Client: The target is a response regulatory domain-containing protein.

Target sequence: MSETAQDVVQKGPLTALFLDDDADILDAAELVLTRHGMRLLKAQSPEAAREKLAANAVDVLLLDLNYRRGDTSGDAGLSFLDEQMKRDAGLPVVVVTGHSGMNIAIQAMRMGAQDFVVKPWNNDRFIASIKAAMEAPRILPQAPQDLNLERSEKELVKAALNRHQFNISAAAKDLGVTRAALYRRMEKHGL

Starting minibinder: SNLSPGDISDEEYRRATVEFLKRMKKEYRRQGLSPAQIRAKFLRLAELVGEEISEEVVMEFLAQ

Computed backbone of the complex, before any changes:
Amino acid sequence: MSETAQDVVQKGPLTALFLDDDADILDAAELVLTRHGMRLLKAQSPEAAREKLAANAVDVLLLDLNYRRGDTSGDAGLSFLDEQMKRDAGLPVVVVTGHSGMNIAIQAMRMGAQDFVVKPWNNDRFIASIKAAMEAPRILPQAPQDLNLERSEKELVKAALNRHQFNISAAAKDLGVTRAALYRRMEKHGL
Amino acid sequence: SNLSPGDISDEEYRRATVEFLKRMKKEYRRQGLSPAQIRAKFLRLAELVGEEISEEVVMEFLAQ
Repeated sequence: MSETAQDVVQKGPLTALFLDDDADILDAAELVLTRHGMRLLKAQSPEAAREKLAANAVDVLLLDLNYRRGDTSGDAGLSFLDEQMKRDAGLPVVVVTGHSGMNIAIQAMRMGAQDFVVKPWNNDRFIASIKAAMEAPRILPQAPQDLNLERSEKELVKAALNRHQFNISAAAKDLGVTRAALYRRMEKHGL
Repeated sequence: SNLSPGDISDEEYRRATVEFLKRMKKEYRRQGLSPAQIRAKFLRLAELVGEEISEEVVMEFLAQ
């Protein structure tokens, strides 16, 4: 299982996953990406997107914030982005949305999306955004704007552990806590 | 004009486009679309991709 997944990642073309409920948009995006030597996985629902993320090595997520018909709030798209950034902040995300979604796209940028592209897109701009997102060093935006203390604590503990490659003593020192306090917080947050 | 390392030549681009259209035609047939519906899909695709594919190229491909 794991070796097969590693082999696919090491040998496959650069792969994008696009979540959008409009099959015509997905087909158009696939043509454009194919012409640039990339593979596109297509998902018309968040569940299909989660399944493809679990089963495939994906190098960039293309995300429509309004992938449900009639939903102009973007709440579903922003919720999916938040979930994905918590699961894997290393996966670059490019938001692809209509003009009505531009204010929501700014919100997504604050949540860690790498770029946004407005539909209908210019093909060169679309490809450039995707390539730049896949090639850029992963520098997370500033600290999350979520003011919930429990979620903020979890994110700080995760960040410290990752920074120090799970060296407990170094992470604890960075957080300003004892090793014992860090272990308790890791246990509290399921880390 | 200028190609980056990941881009393909104009000739390869044309070939990749034809291969994509062939695959999509098979896929639309598998979905049960009629020839007229497949034509409409390809014309919509040309519209969405814009100047990358002309309607004339799509119609010529579909005539095969």

Consultant: Every structure and binding outcome here is computed rather than measured.

Client: Binder L48 rests against target D24, I25 and A28, while binder E52 pairs with target R35 and touches N123. True or false: L48I with E52L weakens predicted binding.

Consultant: False; predicted binding barely shifts, so the starting design remains the template, the best so far. I48 keeps the same neighbours and L52 loses steady contact, suggesting that this salt bridge is dispensable.

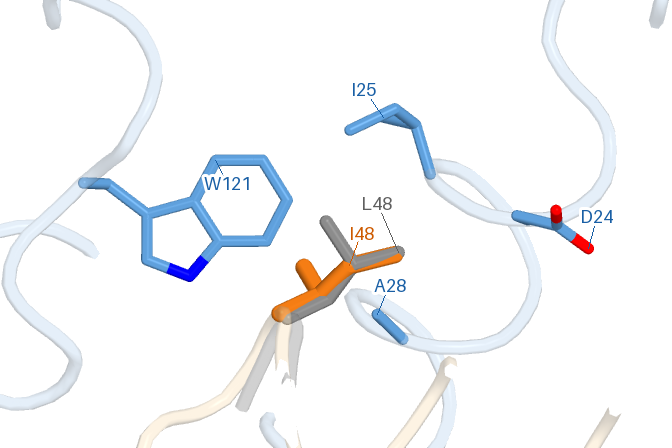
L48I beside target D24, I25, A28 and W121, with the old side chain gray, the new one orange and target residues blue. Only one of the repeated predictions is pictured each time, with dashes for its possible hydrogen bonds; the text goes by what most predictions agree on, which may be fewer bonds.

Client: Binder T17 touches target L31. Binder V49 contacts target A28, L31 and V32, with a backbone hydrogen bond to N123. Is T17W with V49S predicted to bind weaker or stronger?

Consultant: Much weaker, most likely. No reliable arrangement emerges. Tryptophan may crowd the interface, or serine may cover the hydrophobic patch poorly.

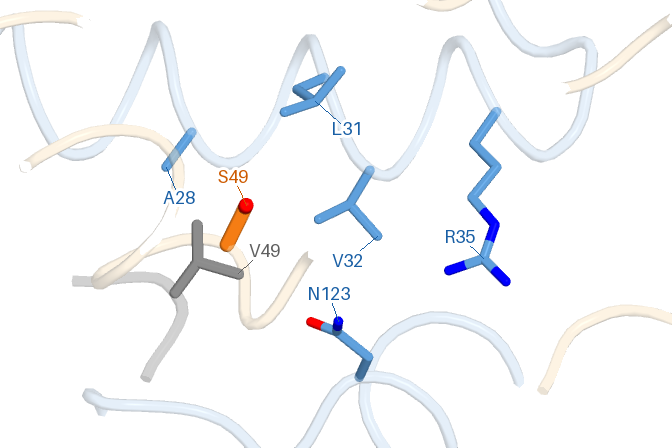
V49S with target A28, L31, V32, R35 and N123.

Client: Binder L45 lies against target A28 and L31. Should I expect L45F, plus E52V at the bridge to target R35, to leave binding intact or change it?

Consultant: Expect a large change for the worse, with no dependable placement. Since E52 was replaceable earlier, I suspect the phenylalanine is too bulky, though neither mutation is isolated.

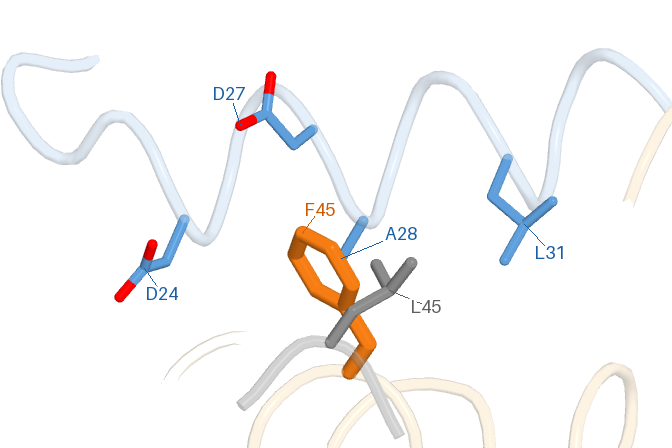
L45F with target D24, D27, A28 and L31.

Client: Binder S4, in the N-terminal loop, grazes target K131. Would S4L be an upgrade?

Consultant: No, more of a wash in the prediction. Leucine settles against target K131, apparently too small a gain to matter.

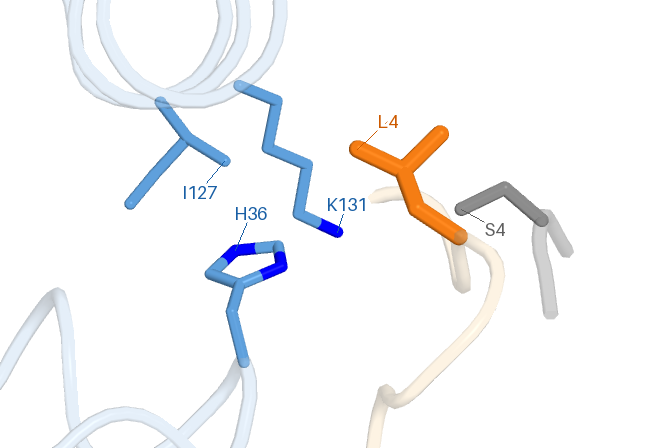
S4L with target H36, I127 and K131.

Client: Binder R44, in the second helix, leans on target D24 and forms a salt bridge with it. In which direction does R44E push binding?

Consultant: Sharply downward, by prediction, and the model cannot place the binder confidently. Glutamate probably turns attraction to this acidic spot into repulsion.

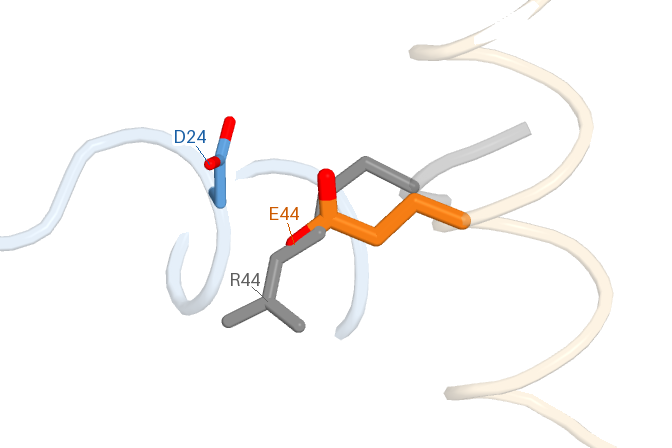
R44E with target D24.

Client: Binder M24, in the first helix, brushes target D27. True or false: M24K is expected to make a weaker binder.

Consultant: False, it is predicted to bind more strongly, and becomes the template. K24 lies against target D27 and forms a salt bridge, the likely source of the gain. Binder R44 also reaches target D22, and binder Y13 meets target L31, although binder D7 loses its bridge to target K131 and binder I53 leaves target L31.

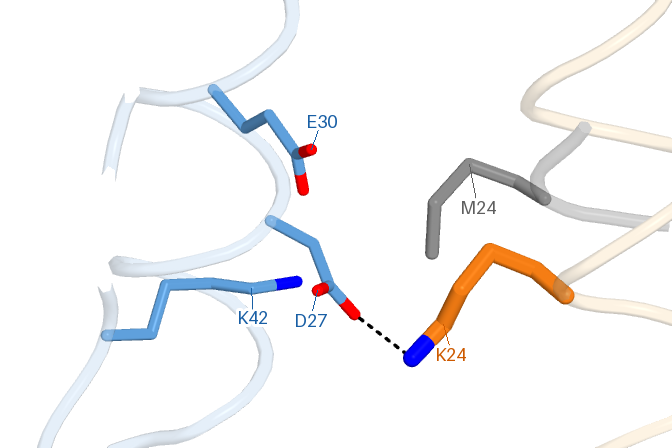
M24K with target D27, E30 and K42.

Client: Binder F20 covers target D27, E30 and L31. Would F20K be expected to bind weaker than the template, or stronger?

Consultant: Weaker, most likely. Lysine contacts target E30, L31 and T34, and bridges to E30. The contacts don't readily explain the loss; perhaps a charge beside hydrophobic L31 costs more than the bridge returns.

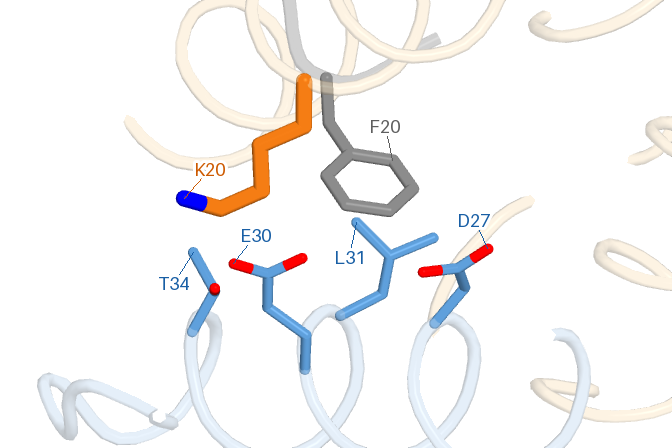
F20K with target D27, E30, L31 and T34.

Client: Binder T17 touches target L31, and binder L45 now meets target D27, A28 and L31. Should I expect T17S with L45A to leave binding intact or change it?

Consultant: It changes it, much for the worse in the model. S17 only skims target L31, and A45 has no lasting contact. Shrinking both probably leaves that hydrophobic surface poorly covered.

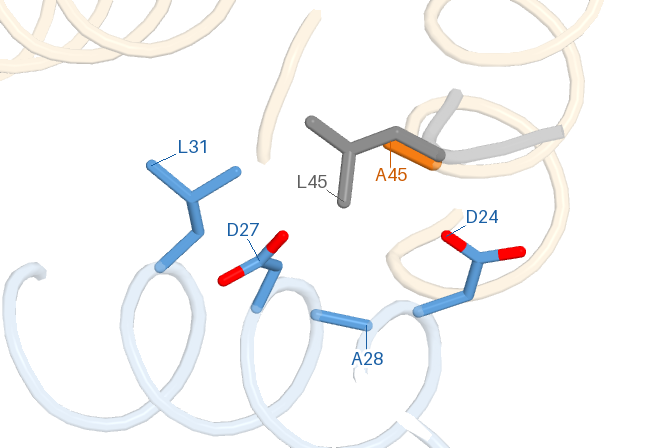
L45A with target D24, D27, A28 and L31.

Client: Suppose we swap in T17N, at that same contact with target L31, and K24R, at the bridge to target D27. An upgrade?

Consultant: No, a large predicted downgrade. N17 hardly reaches target L31. R24 keeps the bridge but comes near the positive charge of target K42. Either could be responsible, and binder I53 regaining target L31 doesn't compensate.

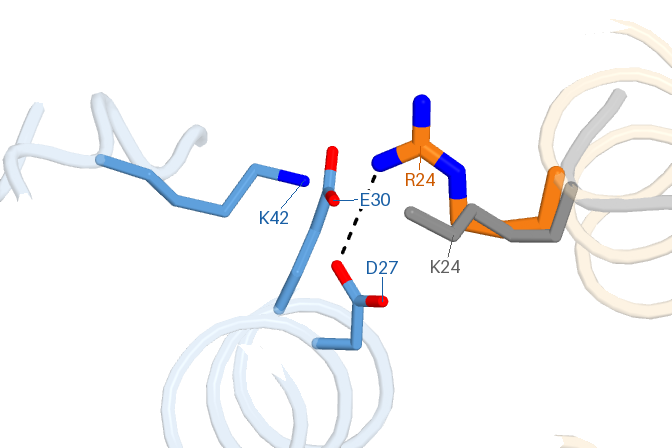
K24R with target D27, E30 and K42.

Client: Binder D10 pairs with target R35, and binder L48 sits on target D24, I25 and A28. Which way does D10S with L48A push binding?

Consultant: Steeply downward, as computed. S10 loses the bridge, A48 merely grazes target A28, and binder I8 comes off target R35. Lost charge pairing and lost hydrophobic contact may both contribute.

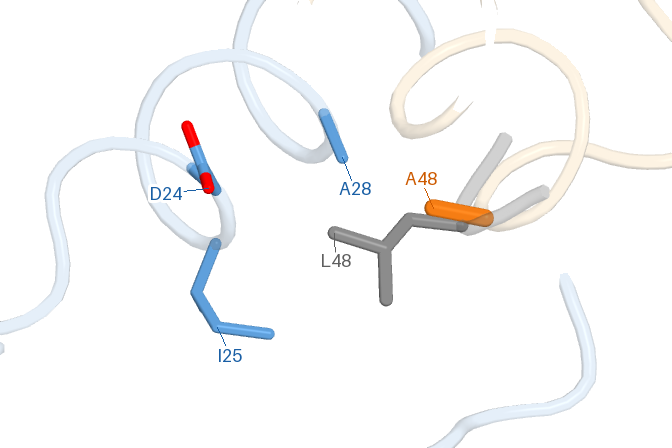
L48A with target D24, I25 and A28.

Client: Binder F20 covers target D27, E30 and L31, and binder L48 covers target D24, I25 and A28. True or false: F20V with L48H weakens modelled binding.

Consultant: True, it is predicted to be far weaker, with no trustworthy arrangement. A polar histidine may suit leucine's patch badly, but valine's share is unknown.

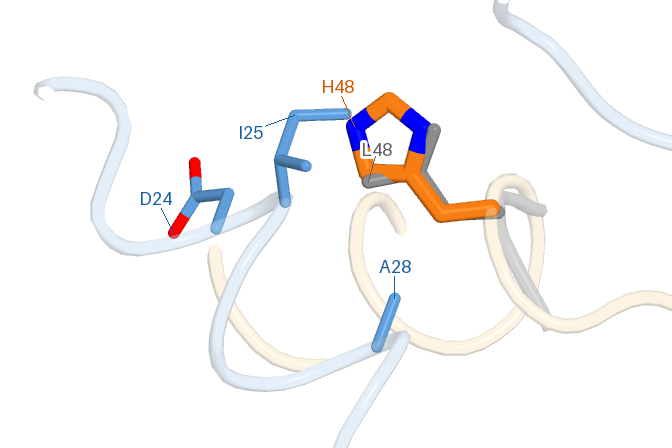
L48H with target D24, I25 and A28.

Client: Is L48N alone, at that contact with target D24, I25 and A28, predicted to bind weaker or stronger?

Consultant: Much weaker, most likely. The binder shifts, and N48 retains only target I25. Binder V49 loses target L31, while binder E52 gains a hydrogen bond to target N123. Asparagine is near leucine in size, so position 48 seems to need hydrophobic character.

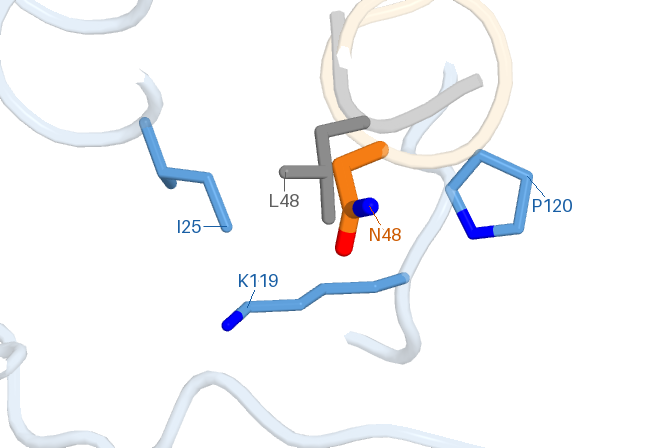
L48N with target I25, K119 and P120, with the old binder overlaid on the new pose.

Client: In the template, neither binder S4 nor S54, in the third helix, holds a steady target contact. Should I expect S4L with S54V to leave binding intact or change it?

Consultant: Expect a large change for the better; this candidate becomes the template. L4 nestles among target L14, K131, M134 and E135, while V54 just brushes target L31. Binder P5 gains target G37, and binder E51 takes over the bridge to target R35 from binder E52, also hydrogen bonding to target N123. The leucine plausibly anchors the loop, but S4L alone made little difference on the earlier template, so neither mutation gets sole credit.

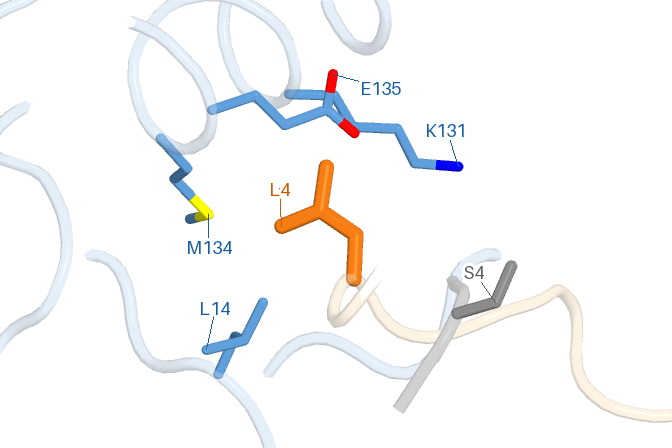
S4L with target L14, K131, M134 and E135.

Client: Binder G6 skims target H36 and G37, and binder R23 pairs with target E30. Would G6I with R23Q be an upgrade?

Consultant: No, the predictions call it a wash, and the template stays. I6 still only skims, Q23 loses the bridge, and binder L4 slips off target L14. Those two contacts appear expendable here.

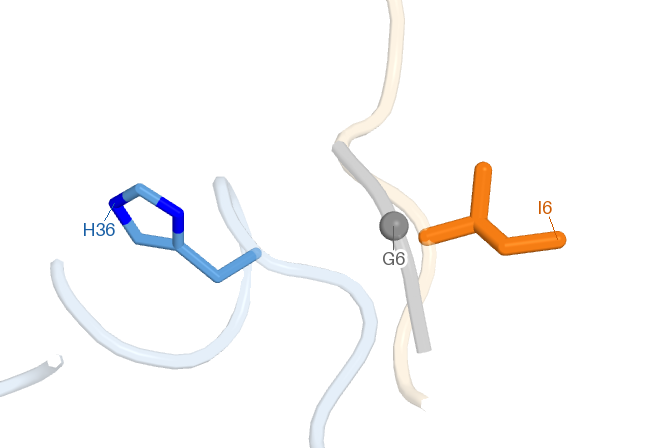
G6I with target H36.

Client: Binder N2 grazes target E135. Binder V49 contacts target A28 and L31, its backbone bonding to N123. In which direction does N2K with V49Y push binding?

Consultant: Far downward, according to the model. K2 meets target L14 and bridges to D59. Y49 keeps the backbone bond and touches target I25, A28, P120 and W121, but leaves L31, while binder L48 loses target A28. Despite new contacts, the large ring may disrupt the central fit, though it isn't tested alone.

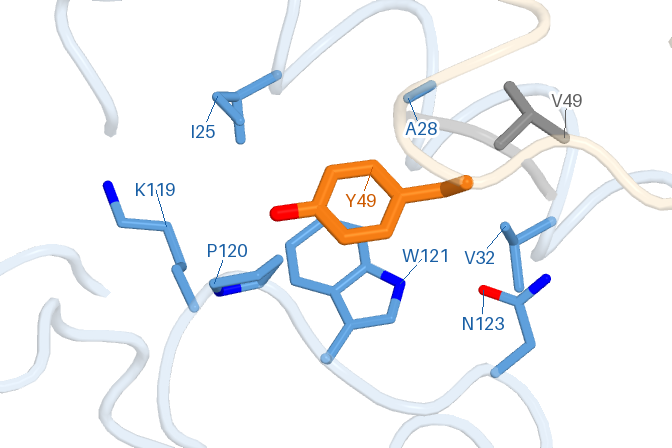
V49Y with target I25, A28, V32, K119, P120, W121 and N123.

Client: Binder F20 covers target D27, E30 and L31, while binder I53 brushes target R35. True or false: F20A with I53V weakens computed binding.

Consultant: False; predicted binding hardly moves, and the template is kept. A20 just grazes target L31, and V53 has no stable contact. The ring seems optional in this candidate, so the earlier F20K loss may reflect lysine itself.

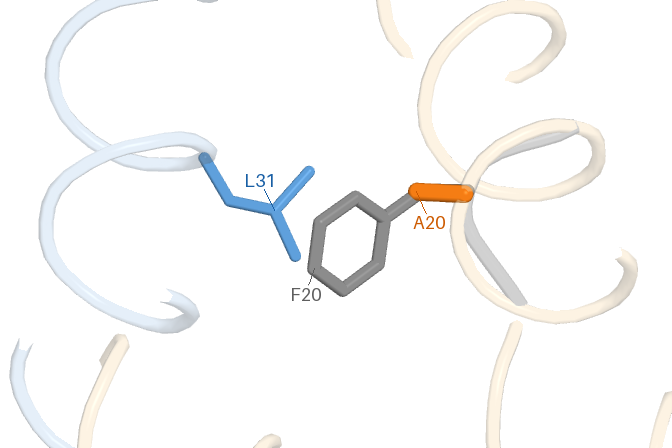
F20A with target L31, with the old binder overlaid on the new pose.

Client: Which design comes out best?

Consultant: The one carrying S4L, M24K and S54V. Its modelled interface is confident, and it is predicted to bind far better than the start.

Final sequence: SNLLPGDISDEEYRRATVEFLKRKKKEYRRQGLSPAQIRAKFLRLAELVGEEIVEEVVMEFLAQ

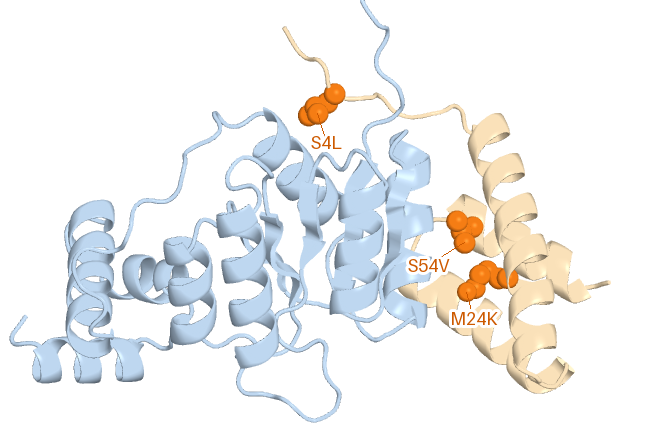
The whole final complex, with the target pale blue, the binder pale orange and side chains that differ from the start as orange spheres.

Client: What does this target want from a binder?

Consultant: The predictions favor medium-sized aliphatic side chains at binder 45, 48 and 49, covering the target helix around A28 and L31. They favor positive charges facing its acidic residues: binder R44 at target D22 and D24, and binder K24 at target D27. The best design also puts binder L4 beside target L14 and M134, together with V54, and surrounds target R35 with binder I8, D10, Y13 and E51. Binder 6, 23, 52 and 53 look more forgiving.

The predictions argue against glutamate at binder 44, lysine at 20 and polar residues at 48. They also suggest caution over aromatic or very small side chains at 45 and 49, alanine at 48, and replacing T17, though that evidence comes only from paired mutations.